Biochemist: The target is a DUF1893 domain-containing protein from Haliovirga abyssi: MQDTMRILKNNEIIFRSRKKWIYPLFDAEIFIEKFNLNTEEIEIEDKIIGKAAAAFIIKMNVKKIYAHLLSELAKELLEKYNIEYKYDKIVKRINCKTEELFNKEDDVEKIVKILKERVKEN

The starting antibody Fv, with each chain numbered sequentially, is: VH: EVQLQQPGPVLVKPGASVRMSCKASGYEYDFYEFNWVKQSHGKSLEWIGIISFNGPMHKYNQKFKGKATLTVDTSSSTAYMELNSLTSEDSAVYYCTRDEITYLFGSFMDYWGQGTSVTVSS VL: DVVLTQTPLSLPVNIGDQASISCKSTKSLLSKNGRNYLDWYLQKPGQSPQLLIYLASKRLSGVPDRFSGSGSGTDFTLKISRVEAEDLGVYYCFQSLVDDTFGSGTKLEIK

Predicted starting complex, target first:
């Protein structure tokens, strides 16, 4: 998959991105708002879902995800919030700054707040 | 080169329907949305609606619900608008535009078709 | 619903004059991310609209620096420091925060 993220509805791709890091999910939030999508009827497919991405998806009230690569940290958070998930491959940690930053942080609101602040820094 | 190709002028009778095209070329259209905009002679621009080229998502200005129908044909990279039950008030130039919806910019309509002039003869 | 009201509706000028166009919104266009989703378009005679300014103040590449946008929230202004013949046409503000809307338009024309 050359896309880094997709939104699906009824198994049809309705949004796609090749942007890196958290930016596809930030754009997804705007797309969802623009079309007034019911977040319980969509699935987010992402190339890599770490804890930061999982927290953002939870905040968006999306209930179903498919990760090509999932971290154990993300999995634990998704299970805590009862998000339906599937994955191709799982690892203990994704090797990135945000996974390290949030490895011991489970407060979704706090994670999302920090992510939004960091968009300008990266 | 980014292009949105729209057909030339059409003359139609009151009560009829018209379907006009907007053929995209010169970019990866699956990553963008399309807006349609009406301009009556000597009057301002009116937003009609938006349709996602990557999927079947659409949203209409309330004024045009029931009047305009937006569709896409992904195999031909072409967006369509159909106007039904035509009256003289539908005589206008109709533009299609490319839109990139992002967190950083919101809506970004950097390329426009040349417009299709529709004349409804009394 | 958001209404964008532009003043003046018609702005007669001489070449070389400064021009100023106002756009007022019935609702704030300042998003939660701190950006004003207000754009300015120019439609020259016989042409499609073209984007000039986005995010209230950012010039699109290729737009001359005599065009400047300013404002925040509900009040926005487009200024042209020295009008040239190629600047004539109708200027529209546009908002994309709430249900996409064009302003009423301002015709810049020779006196």
């Amino acid at each position: 998959m050359q896309d880094t993220m997709r939104i699906l509805k009824n198994n049809e791709i309705i949004f796609r991105s090749r942007k890196k890091w958290i930016y596809p999910l930030f754009d997804a939030e705007i797309f969802i708002e623009k079309f007034n999508l019911n977040t319980e009827e969509i699935e987010i497919e992402d190339k890599i879902i770490g804890k930061a991405a999982a927290a953002f998806i939870i905040k968006m009230n999306v209930k179903k995800i498919y990760a090509h690569l999932l971290s154990e940290l993300a999995k634990e958070l998704l299970e805590k919030y009862n998000i339906e998930y599937k994955y191709d491959k799982i690892v203990k940690r994704i090797n990135c700054k945000t996974e390290e930053l949030f490895n011991k942080e489970d407060d979704v609101e706090k994670i999302v707040k920090i992510l939004k602040e960091r968009v300008k820094e990266n | 080169e980014v292009q949105l190709q729209q057909p030339g002028p059409v003359l139609v009778k009151p009560g009829a329907s018209v379907r006009m095209s907007c053929k995209a070329s010169g970019y990866e259209y699956d990553f963008y949305e399309f807006n349609w905009v009406k301009q009556s002679h000597g009057k301002s621009l009116e937003w009609i609606g938006i349709i996602s080229f990557n999927g079947p998502m659409h949203k209409y200005n309330q004024k045009f619900k029931g009047k305009a129908t937006l569709t896409v044909d992904t195999s031909s990279s072409t967006a369509y608008m159909e106007l039904n039950s035509l009256t003289s008030e539908d005589s206008a130039v109709y533009y299609c535009t490319r839109d990139e919806i992002t967190y950083l910019f919101g809506s970004f309509m950097d390329y426009w078709g040349q417009g299709t002039s529709v004349t409804v003869s009394s | 619903d958001v209404v964008l009201t532009q003043t003046p509706l018609s702005l007669p000028v001489n070449i070389g004059d400064q021009a100023s166009i106002s756009c007022k919104s019935t609702k704030s266009l300042l998003s939660k991310n701190g950006r004003n989703y207000l754009d300015w378009y120019l439609q020259k005679p016989g042409q499609s609209p073209q984007l000039l300014i986005y995010l209230a103040s950012k010039r699109l590449s290729g737009v001359p620096d005599r065009f400047s946008g300013s404002g925040s929230g509900t009040d926005f202004t487009l200024k042209i420091s020295r009008v040239e013949a190629e600047d004539l046409g109708v200027y529209y503000c546009f908002q994309s925060l709430v249900d996409d809307t064009f302003g009423s338009g301002t015709k810049l024309e020779i006196k």

Structural biologist: Every structure and outcome here is computed, with nothing measured in a lab.

Biochemist: The first round pairs heavy N54S with light D100P. Heavy N54 rests on target I14, and light D100 forms a salt bridge with target K34. Would the binder hold more firmly?

Structural biologist: No, the predicted hold is about the same, so the template stays. Serine only grazes target I13, I14 and R16. Proline loses the bridge, but heavy D99 picks up target K34, perhaps compensating.

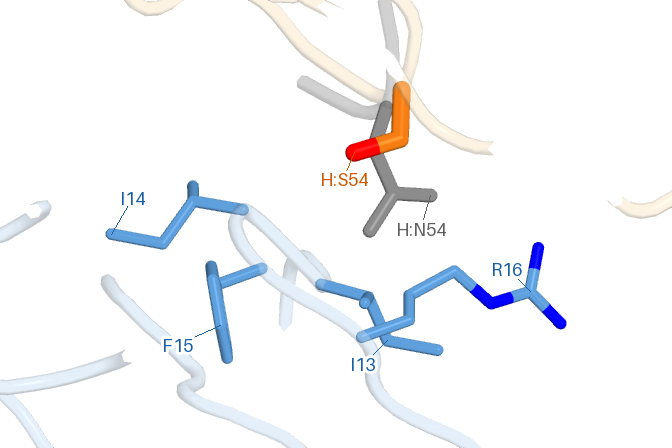
Heavy N54S beside target I13, I14, F15 and R16, with the old side chain gray, the new orange and the target blue. Only one of the repeated predictions is pictured each time, with dashes for its possible hydrogen bonds; some don't hold up in repeat predictions, and the text doesn't count them.

Biochemist: Next come heavy E28D, I50F and P56V. The old residues respectively bridge to target R18, contact K34 and F35, and brush E12 and I14. Does the binder stick better?

Structural biologist: Predicted binding stays roughly level, and the template stands. The pose shifts, but aspartate keeps the bridge, phenylalanine still meets target F35, and valine remains peripheral. Gains and losses elsewhere may cancel.

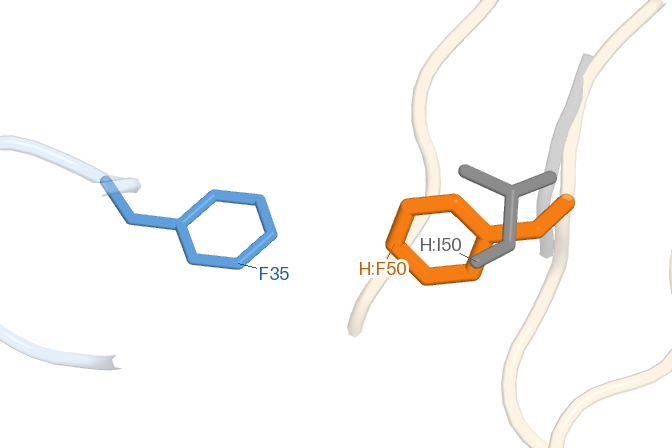
Heavy I50F beside target F35, with the old binder laid onto the new pose.

Biochemist: Suppose we introduce heavy E33K, I50E and Y103R. Heavy E33 and I50 both touch target F35, while heavy Y103 lies against target F26, I30 and V119. What happens?

Structural biologist: Predicted binding weakens greatly, with no reliable pose. Reversing one charge and adding two along a largely hydrophobic surface is plausibly costly.

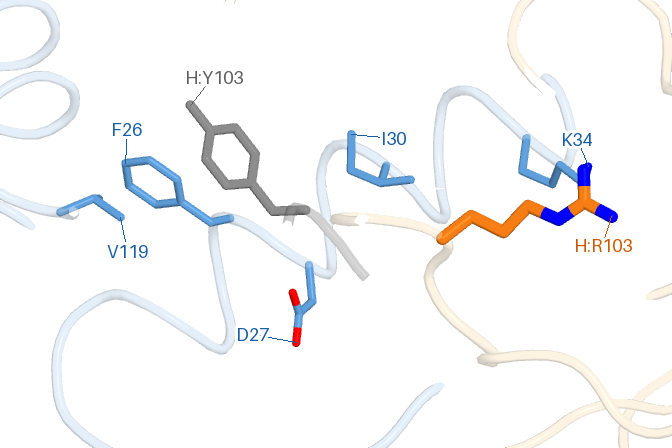
Heavy Y103R near target F26, D27, I30 and V119, with the variant laid onto the earlier pose.

Biochemist: Do heavy E28D and N54A, at the contacts with target R18 and I14, reduce affinity?

Structural biologist: No, they raise predicted affinity, and this becomes the template. Aspartate keeps the bridge, while alanine skims target I13, I14 and F15. A small nonpolar group may suit that strand, but the contacts don't clearly explain the gain.

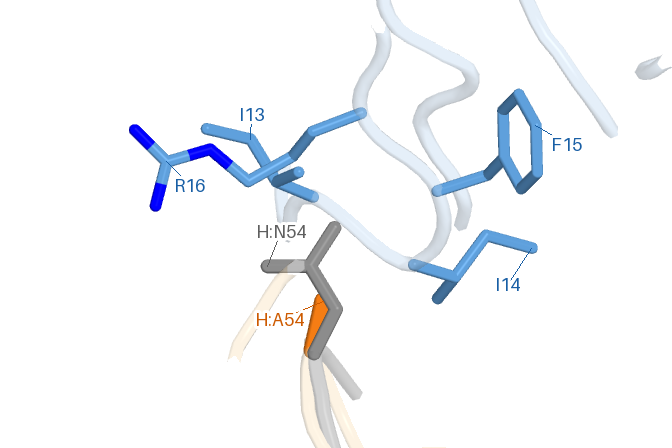
Heavy N54A beside target I13, I14, F15 and R16.

Biochemist: Would heavy Y103L with light N33Q give a firmer hold? The tyrosine covers target F26, I30 and V119; the asparagine just reaches target K120.

Structural biologist: No, the modelled hold is far weaker, and no pose is trustworthy. Leucine is hydrophobic but lacks the broad ring, which may matter against this helix.

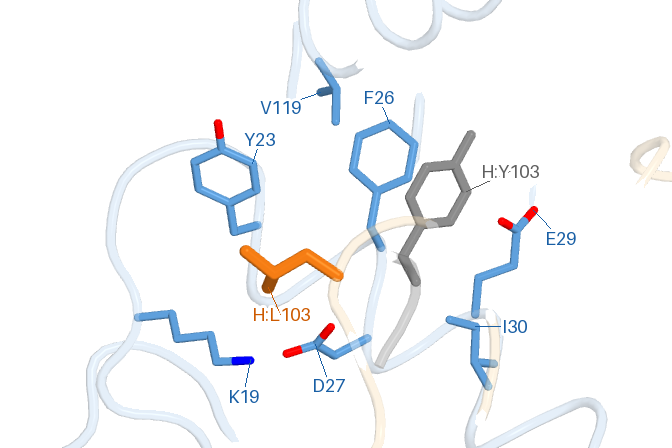
Heavy Y103L near target F26, D27, I30 and V119.

Biochemist: What about heavy T102D and Y103S with light K32S? Both heavy residues sit in CDR-H3 and contact target D27, while light K32 has no stable partner. Does binding improve?

Structural biologist: No, it is predicted to be much worse, without a dependable pose. Serine removes hydrophobic bulk, and aspartate could repel target D27.

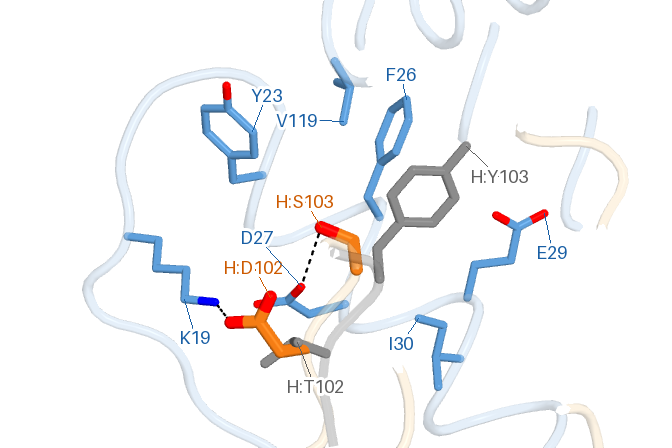
Heavy Y103S and T102D near target F26, D27 and I30.

Biochemist: Suppose we take heavy F31E, G55A and H58S. Heavy F31 lies along target R16, S17 and R18; the other two lightly touch target I13 and I14, and F35, respectively. What follows?

Structural biologist: Expected binding drops sharply, and the pose is uncertain. Glutamate might seem suited to arginines, but a ring's flat surface may serve better, though the other substitutions could contribute.

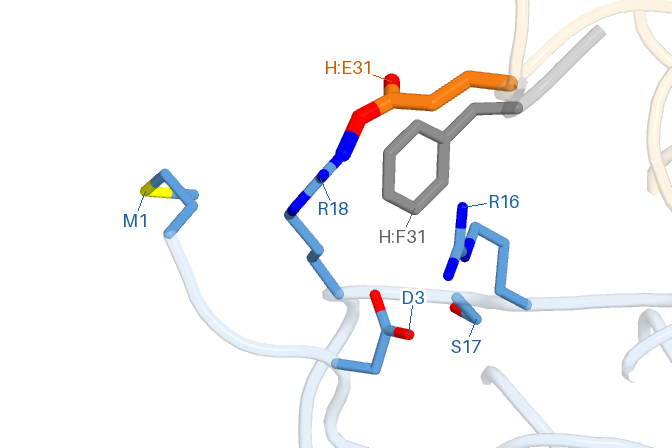
Heavy F31E near target R16, S17 and R18.

Biochemist: Do heavy M57L and H58T with light K32S lower affinity? Heavy M57 sits against target I14, F31 and F35, heavy H58 grazes target F35, and light K32 is unengaged.

Structural biologist: No, predicted affinity rises, and all three enter the template. Leucine keeps those contacts and adds target L37, while threonine stays marginal. Light S32 hydrogen-bonds to target K116, and light N33 meets target F26. Fuller hydrophobic packing and removing a lysine near another lysine could both help.

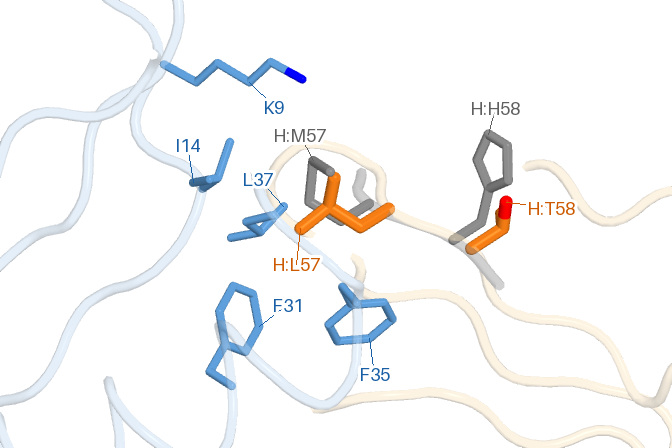
Heavy M57L and H58T beside target I14, F31, F35 and L37.

Biochemist: Would heavy F31Y, S52A and Y103L tighten the hold? Heavy F31 lines target R16 to R18, heavy S52 brushes target F35, and heavy Y103 now contacts target D27, I30, F31 and K34.

Structural biologist: No, the predicted hold is far looser. Heavy Y31 adds a hydrogen bond to target D3, and alanine contacts target F31 and F35. But leucine lies toward target F26 and V119, and heavy E33 loses its salt bridge to target K34. The rearrangement may outweigh the gains.

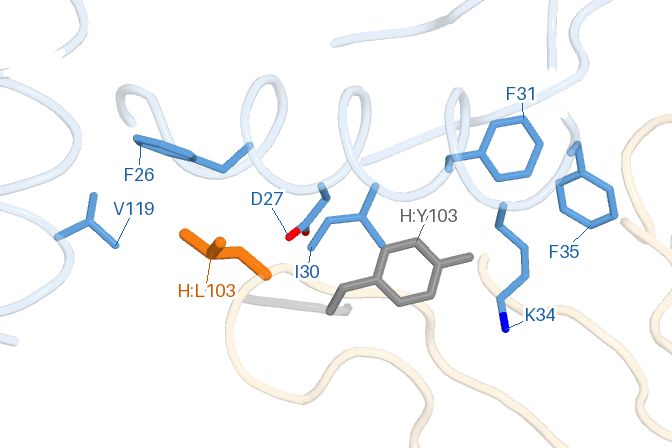
Heavy Y103L among target F26, I30, F31, K34 and V119.

Biochemist: Does heavy Y103R with light S32L improve binding? These replace the ring beside target I30 and F31, and the hydrogen bond to target K116.

Structural biologist: No, computed binding is much worse, with no credible pose. Arginine probably fits poorly among hydrophobic residues, and leucine's side chain cannot hydrogen-bond.

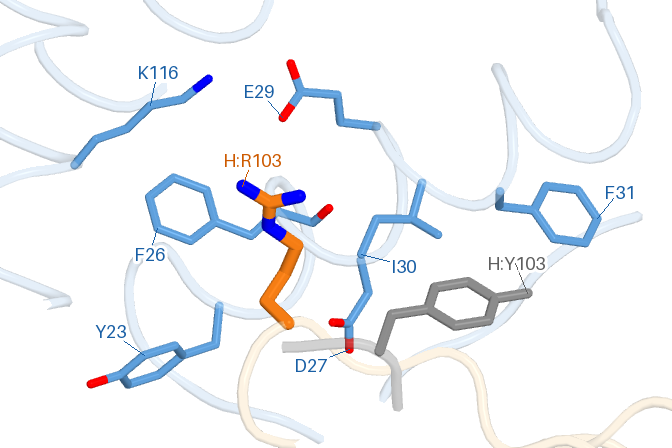
Heavy Y103R near target F26, D27, I30 and F31.

Biochemist: Suppose we try heavy F31Y, T102D and L104P. Heavy F31 lines target R16 to R18, and heavy T102 grazes target K19 and D27. Heavy L104 contacts target Y23, F26 and V119, its backbone bonding to D27. What happens?

Structural biologist: Predicted binding weakens. Tyrosine hydrogen-bonds to target D3 and R16, and aspartate bridges to K19 but sits near the like-charged D27. Proline, lacking a backbone NH, loses the D27 bond and touches only V119. That loss and the repulsion may dominate.

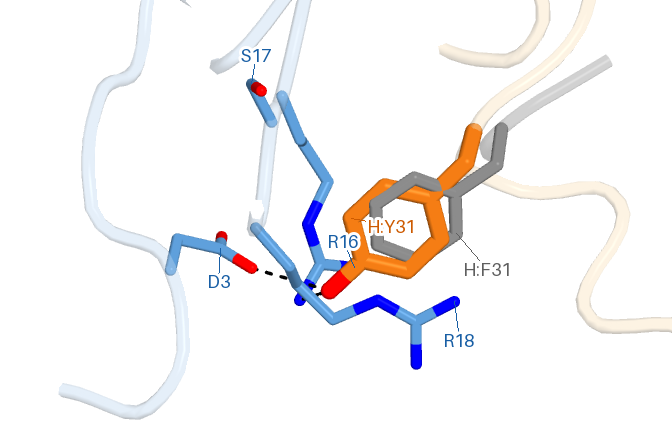
Heavy F31Y beside target D3, R16, S17 and R18.

Biochemist: Do heavy D30S, K59M and Y103F reduce affinity? Heavy D30 bridges to target R16, heavy K59 touches target F35 and bonds to K34's backbone, and heavy Y103 is against target I30 and F31.

Structural biologist: Yes, predicted affinity falls. Serine offers R16 only a hydrogen bond, and methionine keeps F35 but loses the backbone bond. Phenylalanine lies toward target F26 and V119 instead. Each change could cost something.

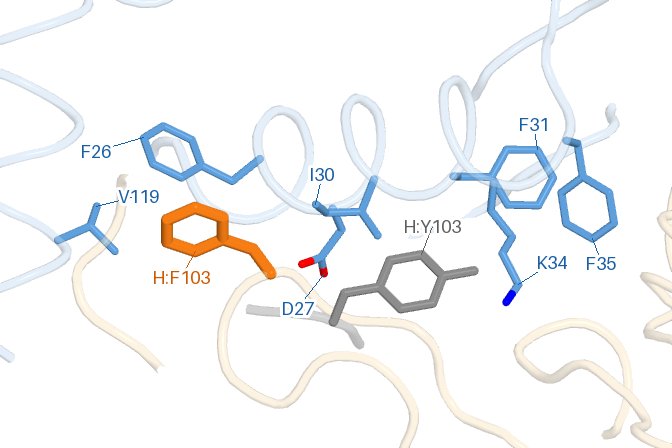
Heavy Y103F among target F26, I30, F31 and V119.

Biochemist: Would heavy S52A and F105Y give a firmer grip? The serine barely reaches target F35, and the phenylalanine rests on target Y23.

Structural biologist: No, the modelled grip is far weaker. Alanine meets target F31 and F35, but tyrosine has no lasting contact, and the bridge from heavy E33 to target K34 disappears. Either substitution might unsettle CDR-H3, though the contacts hardly explain so large a drop.

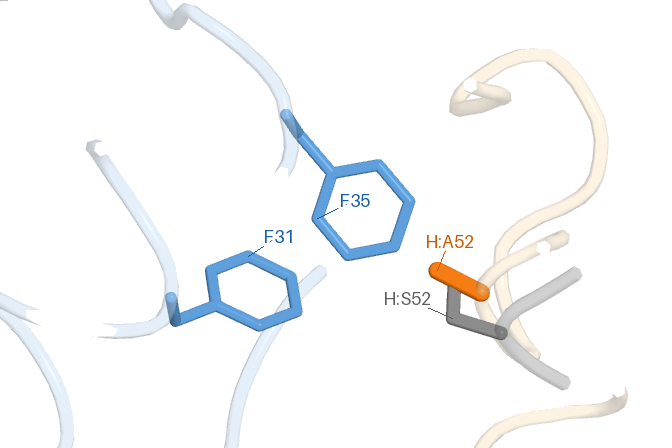
Heavy S52A beside target F31 and F35.

Biochemist: Consider heavy L57F and Y103I with light S32K. The old residues respectively fill the target's I14, F31, F35 and L37 patch, lie against I30 and F31, and bond to K116. Is binding better?

Structural biologist: No, it is predicted to be far worse. Phenylalanine keeps the patch, and lysine trades K116 for a backbone bond with target K120. Isoleucine leaves target F31 and K34 for Y23, F26 and V119, again suggesting the tyrosine helps seat the loop.

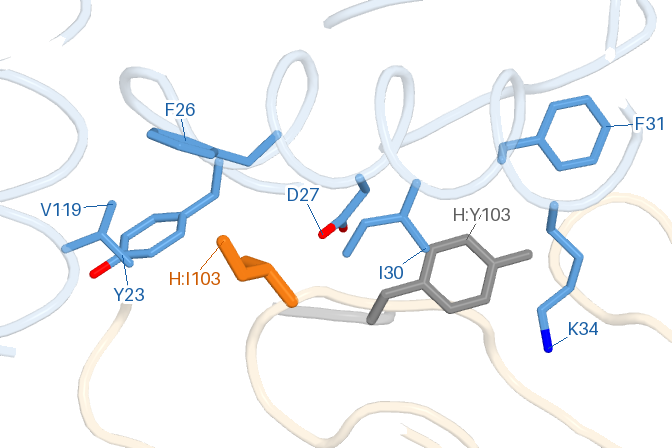
Heavy Y103I among target Y23, F26, I30, F31 and V119.

Biochemist: Suppose we introduce heavy E33Q and L57W with light R35W. Heavy E33 bridges to target K34, heavy L57 occupies that hydrophobic patch, and light R35 bonds to target V119's backbone. What results?

Structural biologist: Expected binding weakens, and the pose shifts. Heavy W57 keeps the patch, but glutamine only brushes target F15, and light W35 rests on target K120. Losing two polar anchors is a plausible cause.

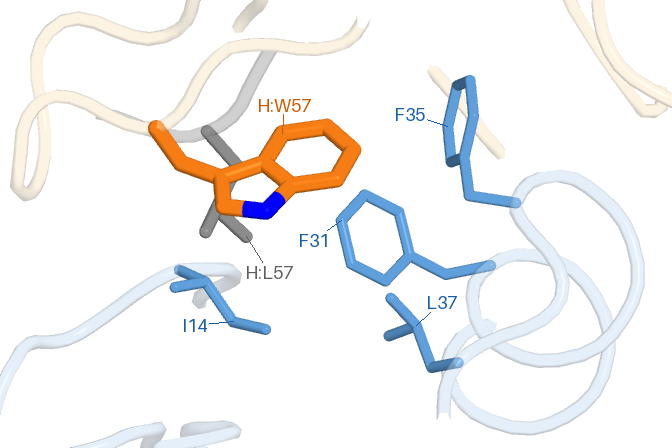
Heavy L57W beside target I14, F31, F35 and L37, with the old binder laid onto the new pose.

Biochemist: Do heavy Y103L and G106D reduce affinity? The tyrosine contacts target D27, I30, F31 and K34; the glycine has no regular partner.

Structural biologist: Yes, predicted affinity drops steeply, leaving no convincing pose. The ring is gone again, and replacing glycine may restrict the loop's shape.

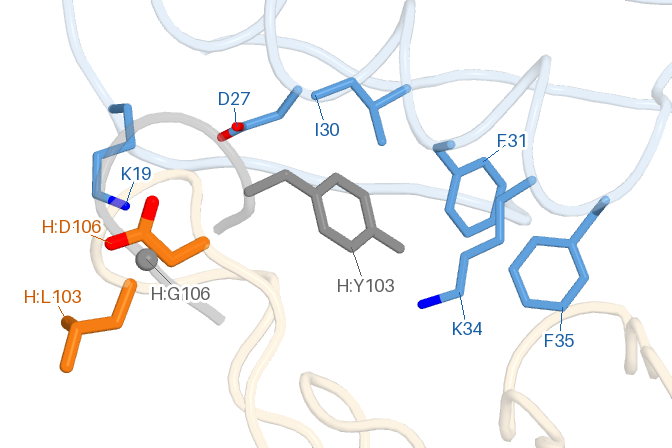
Heavy Y103L and G106D near target D27, I30, F31 and K34, with the variant laid onto the earlier pose.

Biochemist: Which design is best overall?

Structural biologist: The template carrying heavy E28D, N54A, M57L and H58T with light K32S. Its predicted binding is far better than the start's, with a moderately confident interface: VH: EVQLQQPGPVLVKPGASVRMSCKASGYDYDFYEFNWVKQSHGKSLEWIGIISFAGPLTKYNQKFKGKATLTVDTSSSTAYMELNSLTSEDSAVYYCTRDEITYLFGSFMDYWGQGTSVTVSS VL: DVVLTQTPLSLPVNIGDQASISCKSTKSLLSSNGRNYLDWYLQKPGQSPQLLIYLASKRLSGVPDRFSGSGSGTDFTLKISRVEAEDLGVYYCFQSLVDDTFGSGTKLEIK

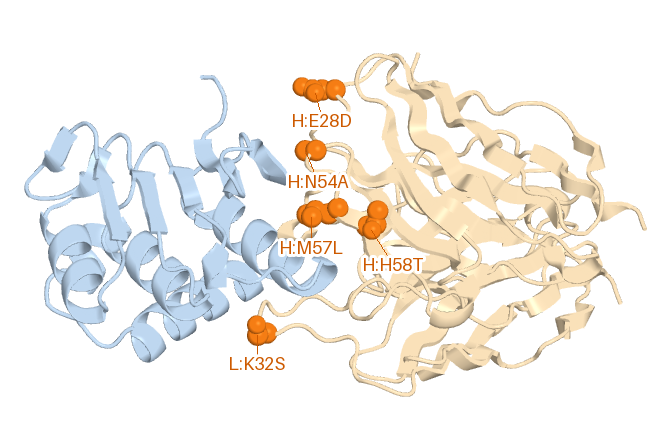
The final complex, target pale blue and binder pale orange, with side chains that differ from the start as orange spheres.

Biochemist: What does this target want from a binder?

Structural biologist: The predictions favor hydrophobic cover for its helix and neighboring strand: leucine at heavy 57, small alanine at heavy 54, and tyrosine, leucine and phenylalanine at heavy 103 to 105, with backbone bonds to target D27. Around that core, they favor an aromatic ring at heavy 31, acids at heavy 30 and 33 for target R16 and K34, and hydrogen bonds from heavy K59, light S32 and light R35.

They disfavor charges on the hydrophobic surface, an acid at heavy 102, proline at heavy 104 and, most consistently, replacing heavy Y103. Substitutions always come in groups here, so each individual preference remains an inference.